Side-chain swaps in a minibinder against a spondin domain-containing protein

A tryptophan, set in a helix beside a second tryptophan, was the most distinctive residue of this site on a spondin domain-containing protein from Gammaproteobacteria. None of the binders here was made or tested, and all structures and outcomes were computed.

Target sequence: MKTGITLGAVIALSFAGVANAESHEAQYEVTVTNITKGVKFTPFIAAAHSAALSFFEIGESATDEIAQIAEGGNIAPMQTLLDGSAAVFGTASTGGLLMPGESVSFELTTPVYGVWWGKLSLAAMLLPTNDTFVSLNGVRLPRHGSVSYLADAYDAGSEPNDELCASVPGPTCGGEGYSPAVDGEGFVYPAPGTHGEGDLSVAQFGWSGPVAKVTITRLD

Starting binder, 68 residues: MNEEERKKWKIKAKWYMGQYEDAKVVYRTLAKEVEENPTKEAIEEFIQFLKELGNFGKDFAAVLEEGL

In silico complex, binder last:
Amino acid sequence: MKTGITLGAVIALSFAGVANAESHEAQYEVTVTNITKGVKFTPFIAAAHSAALSFFEIGESATDEIAQIAEGGNIAPMQTLLDGSAAVFGTASTGGLLMPGESVSFELTTPVYGVWWGKLSLAAMLLPTNDTFVSLNGVRLPRHGSVSYLADAYDAGSEPNDELCASVPGPTCGGEGYSPAVDGEGFVYPAPGTHGEGDLSVAQFGWSGPVAKVTITRLD
Amino acid sequence: MNEEERKKWKIKAKWYMGQYEDAKVVYRTLAKEVEENPTKEAIEEFIQFLKELGNFGKDFAAVLEEGL
């Protein structure tokens, strides 16, 4: 079977050829607000992309990249995957933890034609959890002005939800991050929230419904 | 182009073909709006889309030329 082409190089040549033809990049500001009472978000990885990319499919196994985000807040494998994909118009990431009630903003760019069919995806881990992540998965970019989405939490299905601090990374617990997916449910599903069976308190760390509000604004 | 380069090119070309399918959906929606209700706004949006489809077409053609 033949190996493919170097996607990054061809994209760069295409943009160089269009840059003098009044083609400009569209610029977006994305603002994520943590709307939970007690969980924190790890740094986000985000992409503007075509419909051919999906971060995950509900009911299917998580990729290693999603599992590493969900289990340990490690966005580097996903960044590498996105950098190698011709479906990706641009990426961004955030730094640090996003505390309950706080907002973080970042910018993304696309080719101007990407505004007509472009999607946004983003993901980060919820702490303290075993393998829960917040995501938007292929939502439409606005052609004008702003749009807001409510982002849900998902379970990557790559760790048991034992809620033991030994299995939960981050400042509350300091436990293990990433582990092999052999012991989990084996598929991505909507997260049920913290249920109090282990070390974790529902009163402190529980949630119901969406966990983040994401506002996307076209700046140019 | 060696086998590895051809495989990567095929993947990239497939991504552009997929975007063209997305563009066809947008075309049908905008064309229907102009046909049924040709307001200034509907016409202006269709014009903008057609110009950007042209820019996309240039990028797609450049990818295909690499496979020659």

Each variant carried one swap in the parent, meaning the best design up to that point.

1. Predicted affinity for Q19M was severely compromised. In the parent, Q19 on binder helix 1 lay against target S50, F89 and W117 and hydrogen-bonded to W117. Methionine is similar in length but lacks the amide, so losing that bond was a plausible cause, although the variant could not be placed reliably.

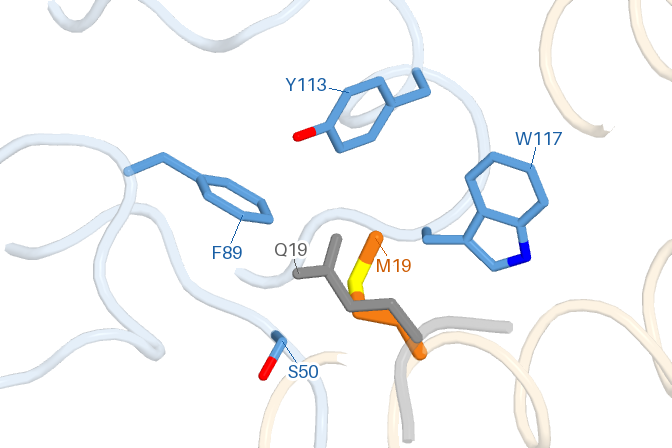
Q19M, with the old side chain in gray, the new one in orange and target S50, F89, Y113 and W117 in blue. Dashes in these pictures mark polar contacts in a single prediction; the text counts only contacts that most of the models share.

2. Modeling suggested that K12F loosened binding relative to the parent. K12, on helix 1, had touched target V10. A phenyl ring might seem a good partner for valine, but the variant's binding geometry was uncertain, leaving the loss unexplained.

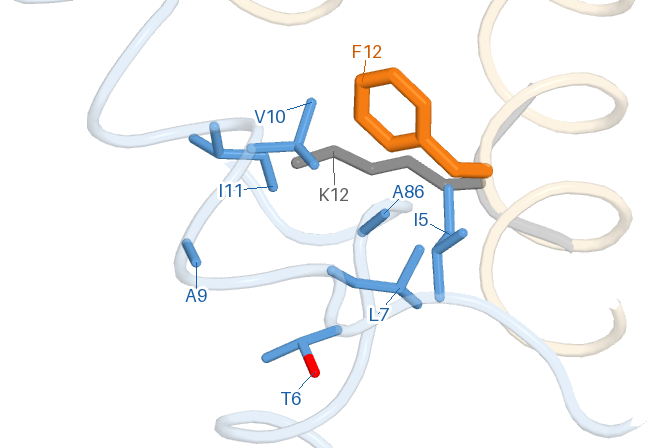
K12F laid onto the parent's pose, near target L7, V10 and A86.

3. With Q19F, the binder was predicted to bind far less readily. No dependable complex emerged. Like methionine, phenylalanine could not replace the hydrogen bond to target W117, which suggested that the position needed a polar group despite its aromatic neighbors.

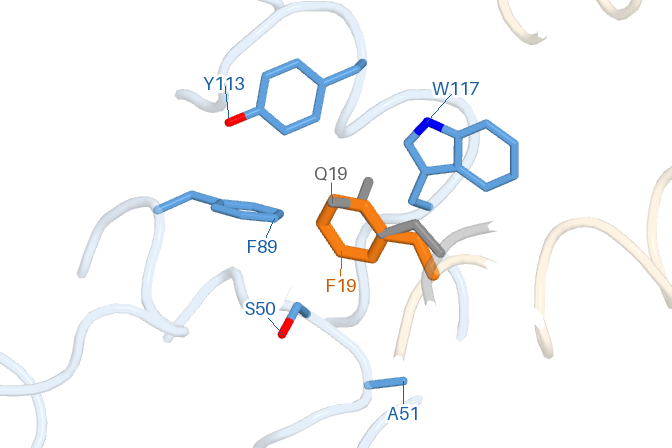
Q19F with target S50, F89, Y113 and W117.

4. Adding K8L was expected to make binding weaker. K8, on helix 1, had no persistent contact with the target, and the variant's placement was unclear. The swap removed a positive charge, but the contacts offered no explanation.

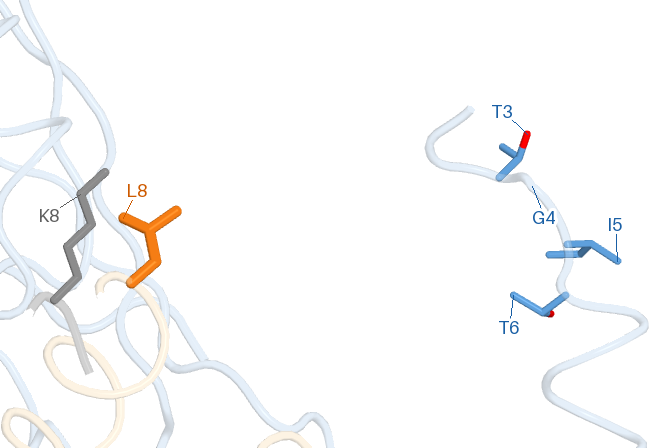
K8L with target T3, G4, I5 and T6.

5. Bearing F56V, the binder was modeled as binding much less strongly. F56, on helix 2, had rested against target Y113 and W117. The variant's pose was unreliable, but valine was probably too short to reach both rings, and its branched side chain is also less suited to a helix.

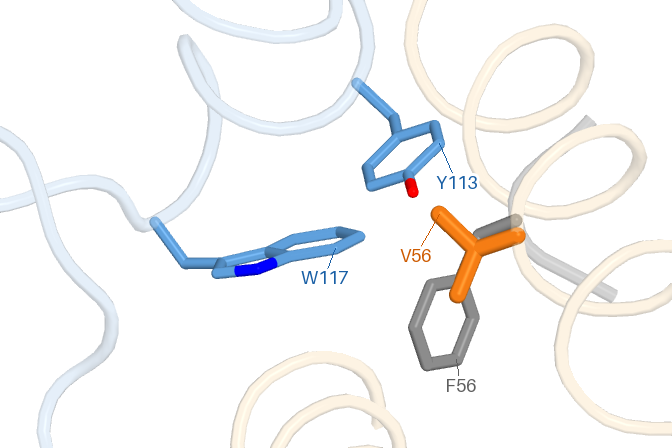
F56V laid onto the parent's pose, with target Y113 and W117.

6. Computed affinity for E5I was reduced. E5, early in helix 1, had not engaged the target consistently, and the variant settled into no convincing pose. No lost contact accounted for the result.

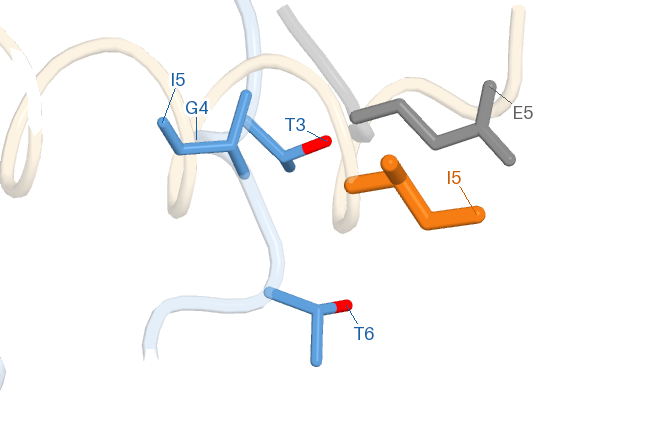
E5I laid onto the parent's pose, with target T3, G4, I5 and T6.

7. The prediction for K12S was looser binding than the parent's. Serine lacks the long chain with which lysine had reached target V10, though the new geometry was uncertain. Since phenylalanine had also fared worse, lysine's flexible reach or its charge may have mattered.

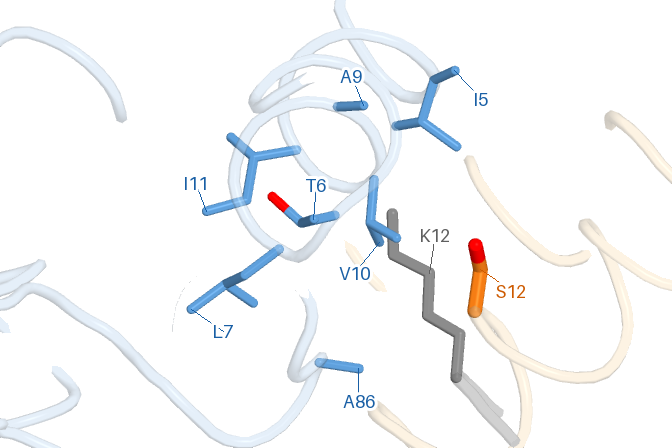
K12S with target L7, V10 and A86.

8. With E66I, the binder was expected to bind less readily. E66, late in helix 2, had no lasting target contact and the variant had no trustworthy placement, so the cause stayed unclear. The starting design remained the parent.

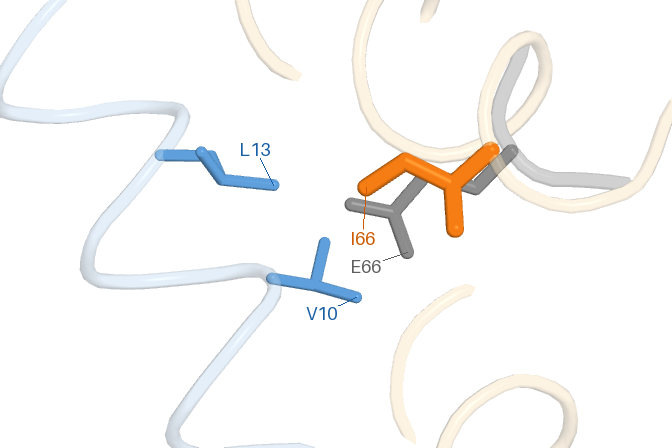
E66I laid onto the parent's pose, with target V10 and L13.

9. Adding E52D was predicted to make binding much tighter. On helix 2, E52 had touched target V112, Y113 and W116 and hydrogen-bonded to the Y113 backbone. D52 kept those neighbors but bonded to W116 instead. The pose shifted, binder W15 gained a hydrogen bond to target S50, and binder N55 met target V112. Carrying the same charge on a shorter chain probably let the helix seat better. This variant became the parent.

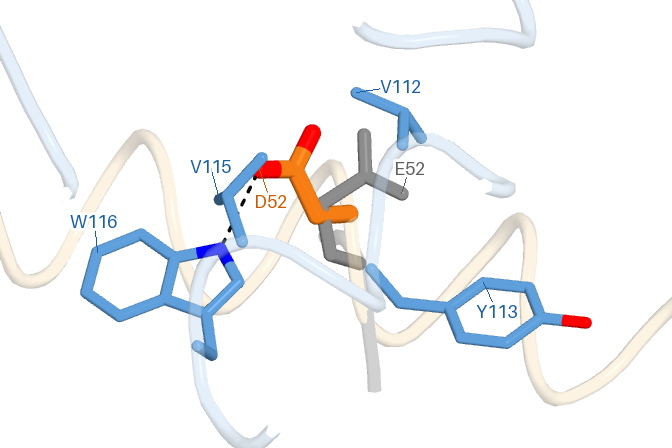
E52D with target V112, Y113, V115 and W116.

10. Bearing D52Y, the binder was computed to bind far less strongly. It could not be positioned with confidence. Tyrosine removed the carboxylate that had bonded to target W116, and its ring likely crowded a spot where even glutamate had seemed too long.

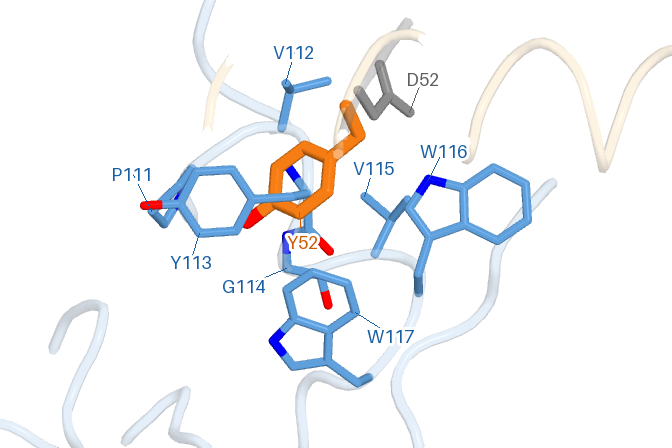
D52Y laid onto the parent's pose, with target V112, Y113, W116 and W117.

11. Predicted affinity for T29E was improved. T29, on helix 1, had made no regular target contact, whereas the longer, negatively charged E29 formed a salt bridge with target R143. Binder E45 gave up its own bridge to R143, and binder D52 lost touch with target Y113. Position 29 may have been the better place from which to pair with the arginine. The swap was carried forward alongside E52D.

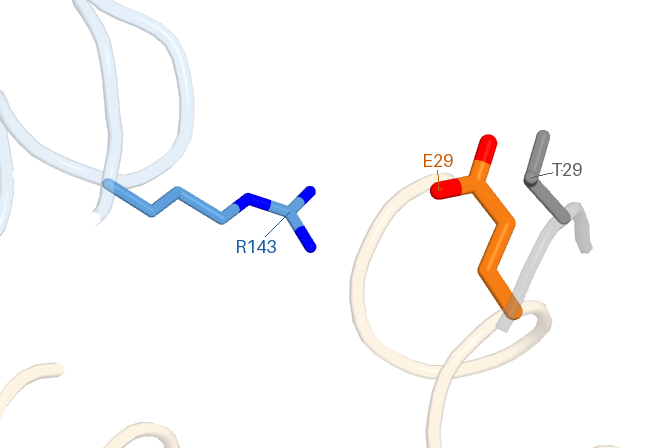
T29E with target R143.

12. The modeled complex suggested that E29H loosened binding. Histidine lost the bridge to target R143 and found no stable partner. Binder E45 returned to R143 but left target W116 and H144. Binder W15 gained a hydrogen bond to the backbone of target A86, and binder D52 regained target Y113, apparently without making up the difference. An acid at 29 may have helped partly by freeing E45.

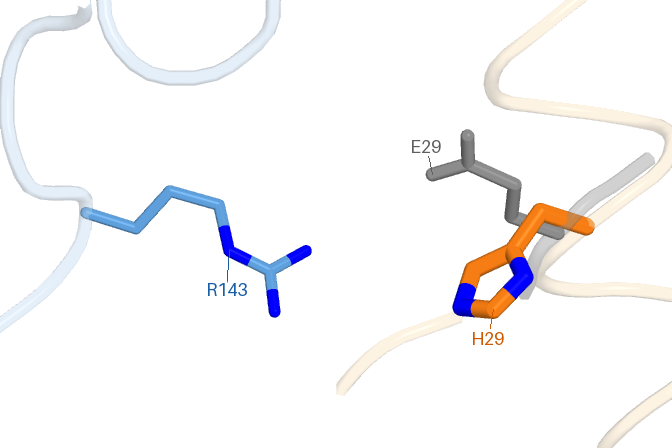
E29H with target R143.

13. With E45L, the binder was predicted to bind much less readily. E45, on helix 2, had lain against target W116 and H144 and hydrogen-bonded to H144. Leucine kept only W116, while binder N55 picked up a contact and hydrogen bond with target H24. The polar link to H144 seemed worth more than a nonpolar side chain beside the tryptophan.

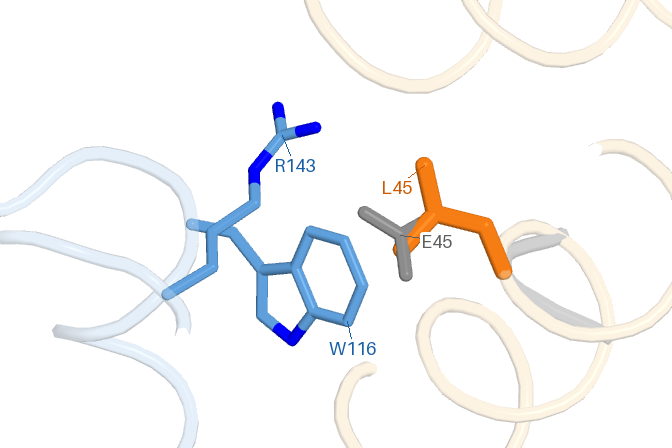
E45L with target W116 and R143, the parent laid onto the new pose.

14. Adding V26F was expected to weaken binding. V26, on helix 1, had touched target W116, and phenylalanine reached W117 as well. However, the salt bridge with target R143 passed from binder E29 back to E45. The larger ring may have disturbed the neighboring polar contacts by more than its added surface repaid.

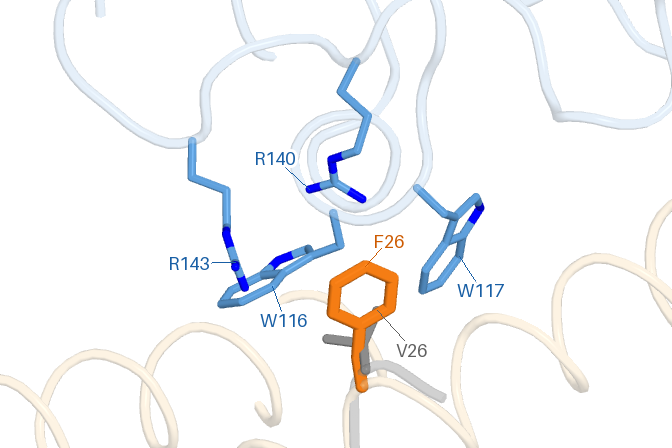
V26F with target W116, W117, R140 and R143.

15. Bearing F49R, the binder was modeled as binding far less strongly. F49, on helix 2, had sat against target W116, and the variant yielded no credible arrangement. Arginine presumably put a charge where a nonpolar ring had suited the tryptophan.

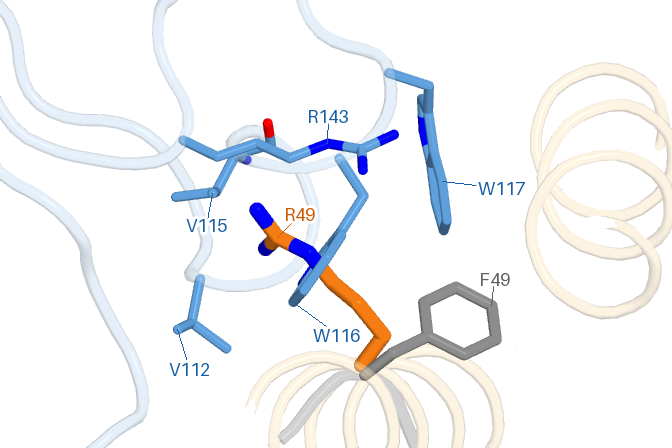
F49R laid onto the parent's pose, with target W116, W117 and R143.

16. Computed affinity for L30A was essentially unaltered. Alanine gave up the contact that L30, on helix 1, had made with target W116. Binder E45 also left W116 and binder E29 lost its bridge to target R143, while binder D52 regained target Y113. The leucine thus appeared dispensable, and the bridge alone seemed an incomplete explanation for the benefit of E29. The parent kept L30.

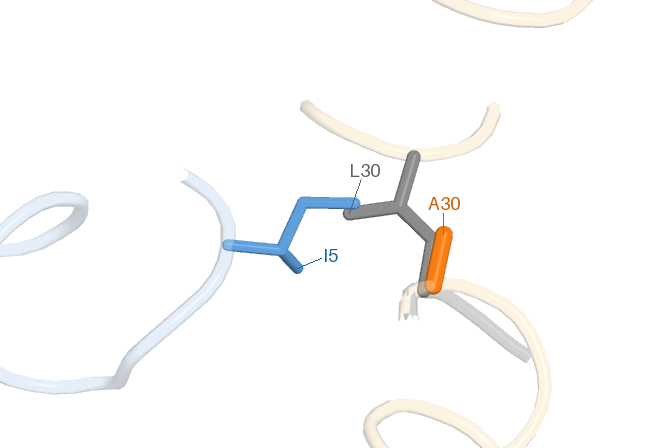
L30A with target I5, the parent laid onto the new pose.

17. The modeled complex suggested that W15V tightened binding. W15, on helix 1, had covered target S50, A86, A87 and F89 and hydrogen-bonded to S50. Valine let go of S50 and F89 and nestled against A52, A86 and A87. A compact nonpolar side chain may have fitted these loop alanines better than the bulky indole did. The swap was kept.

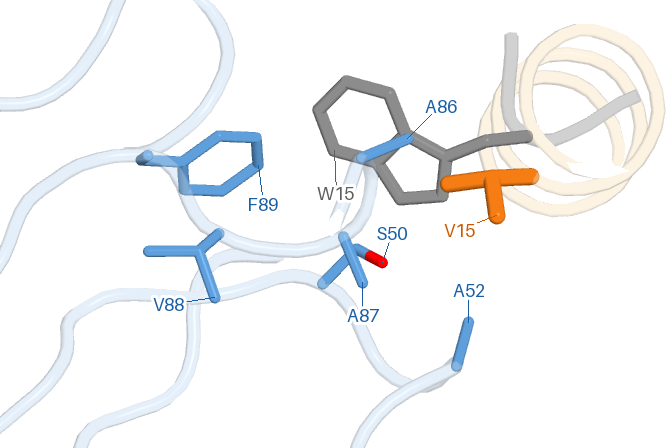
W15V with target S50, A52, A86, A87 and F89.

The best design overall was W15V/T29E/E52D. Its predicted binding ranked far above that of the start, and its interface was modeled with confidence.

Final binder: MNEEERKKWKIKAKVYMGQYEDAKVVYRELAKEVEENPTKEAIEEFIQFLKDLGNFGKDFAAVLEEGL

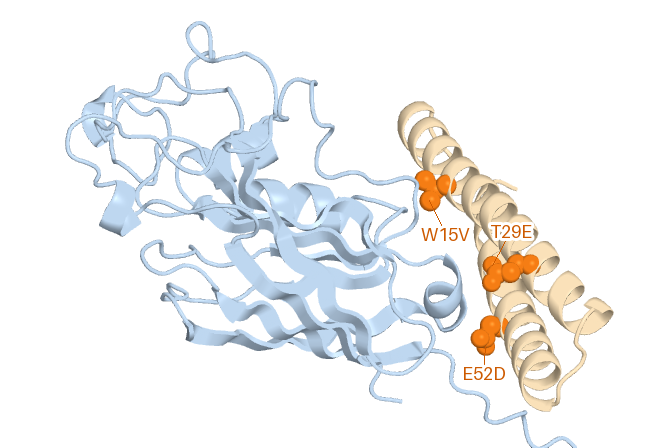
The whole final complex, with the target in pale blue, the binder in pale orange and the W15V/T29E/E52D side chains as orange spheres.

Taken together, the predictions favored a binder that surrounded target Y113, W116 and W117 with nonpolar side chains and well-placed hydrogen bonds. Binder F49 and F56 supplied aromatic rings, Q19 offered an amide to W117, and a short acid at 52 bonded to W116. Beside this core, glutamates at binder 29 and 45 suited target R143 and H144, respectively. Valine was preferred to a large aromatic at binder 15, facing the target's alanines, and at 26, facing W116, while position 30 tolerated alanine.

The predictions weighed most heavily against nonpolar replacements at binder 19 or 45, longer or bulkier side chains at 52, arginine at 49 and valine at 56. They also favored leaving the binder's charged E5, K8, K12 and E66 in place, for reasons the contacts did not settle.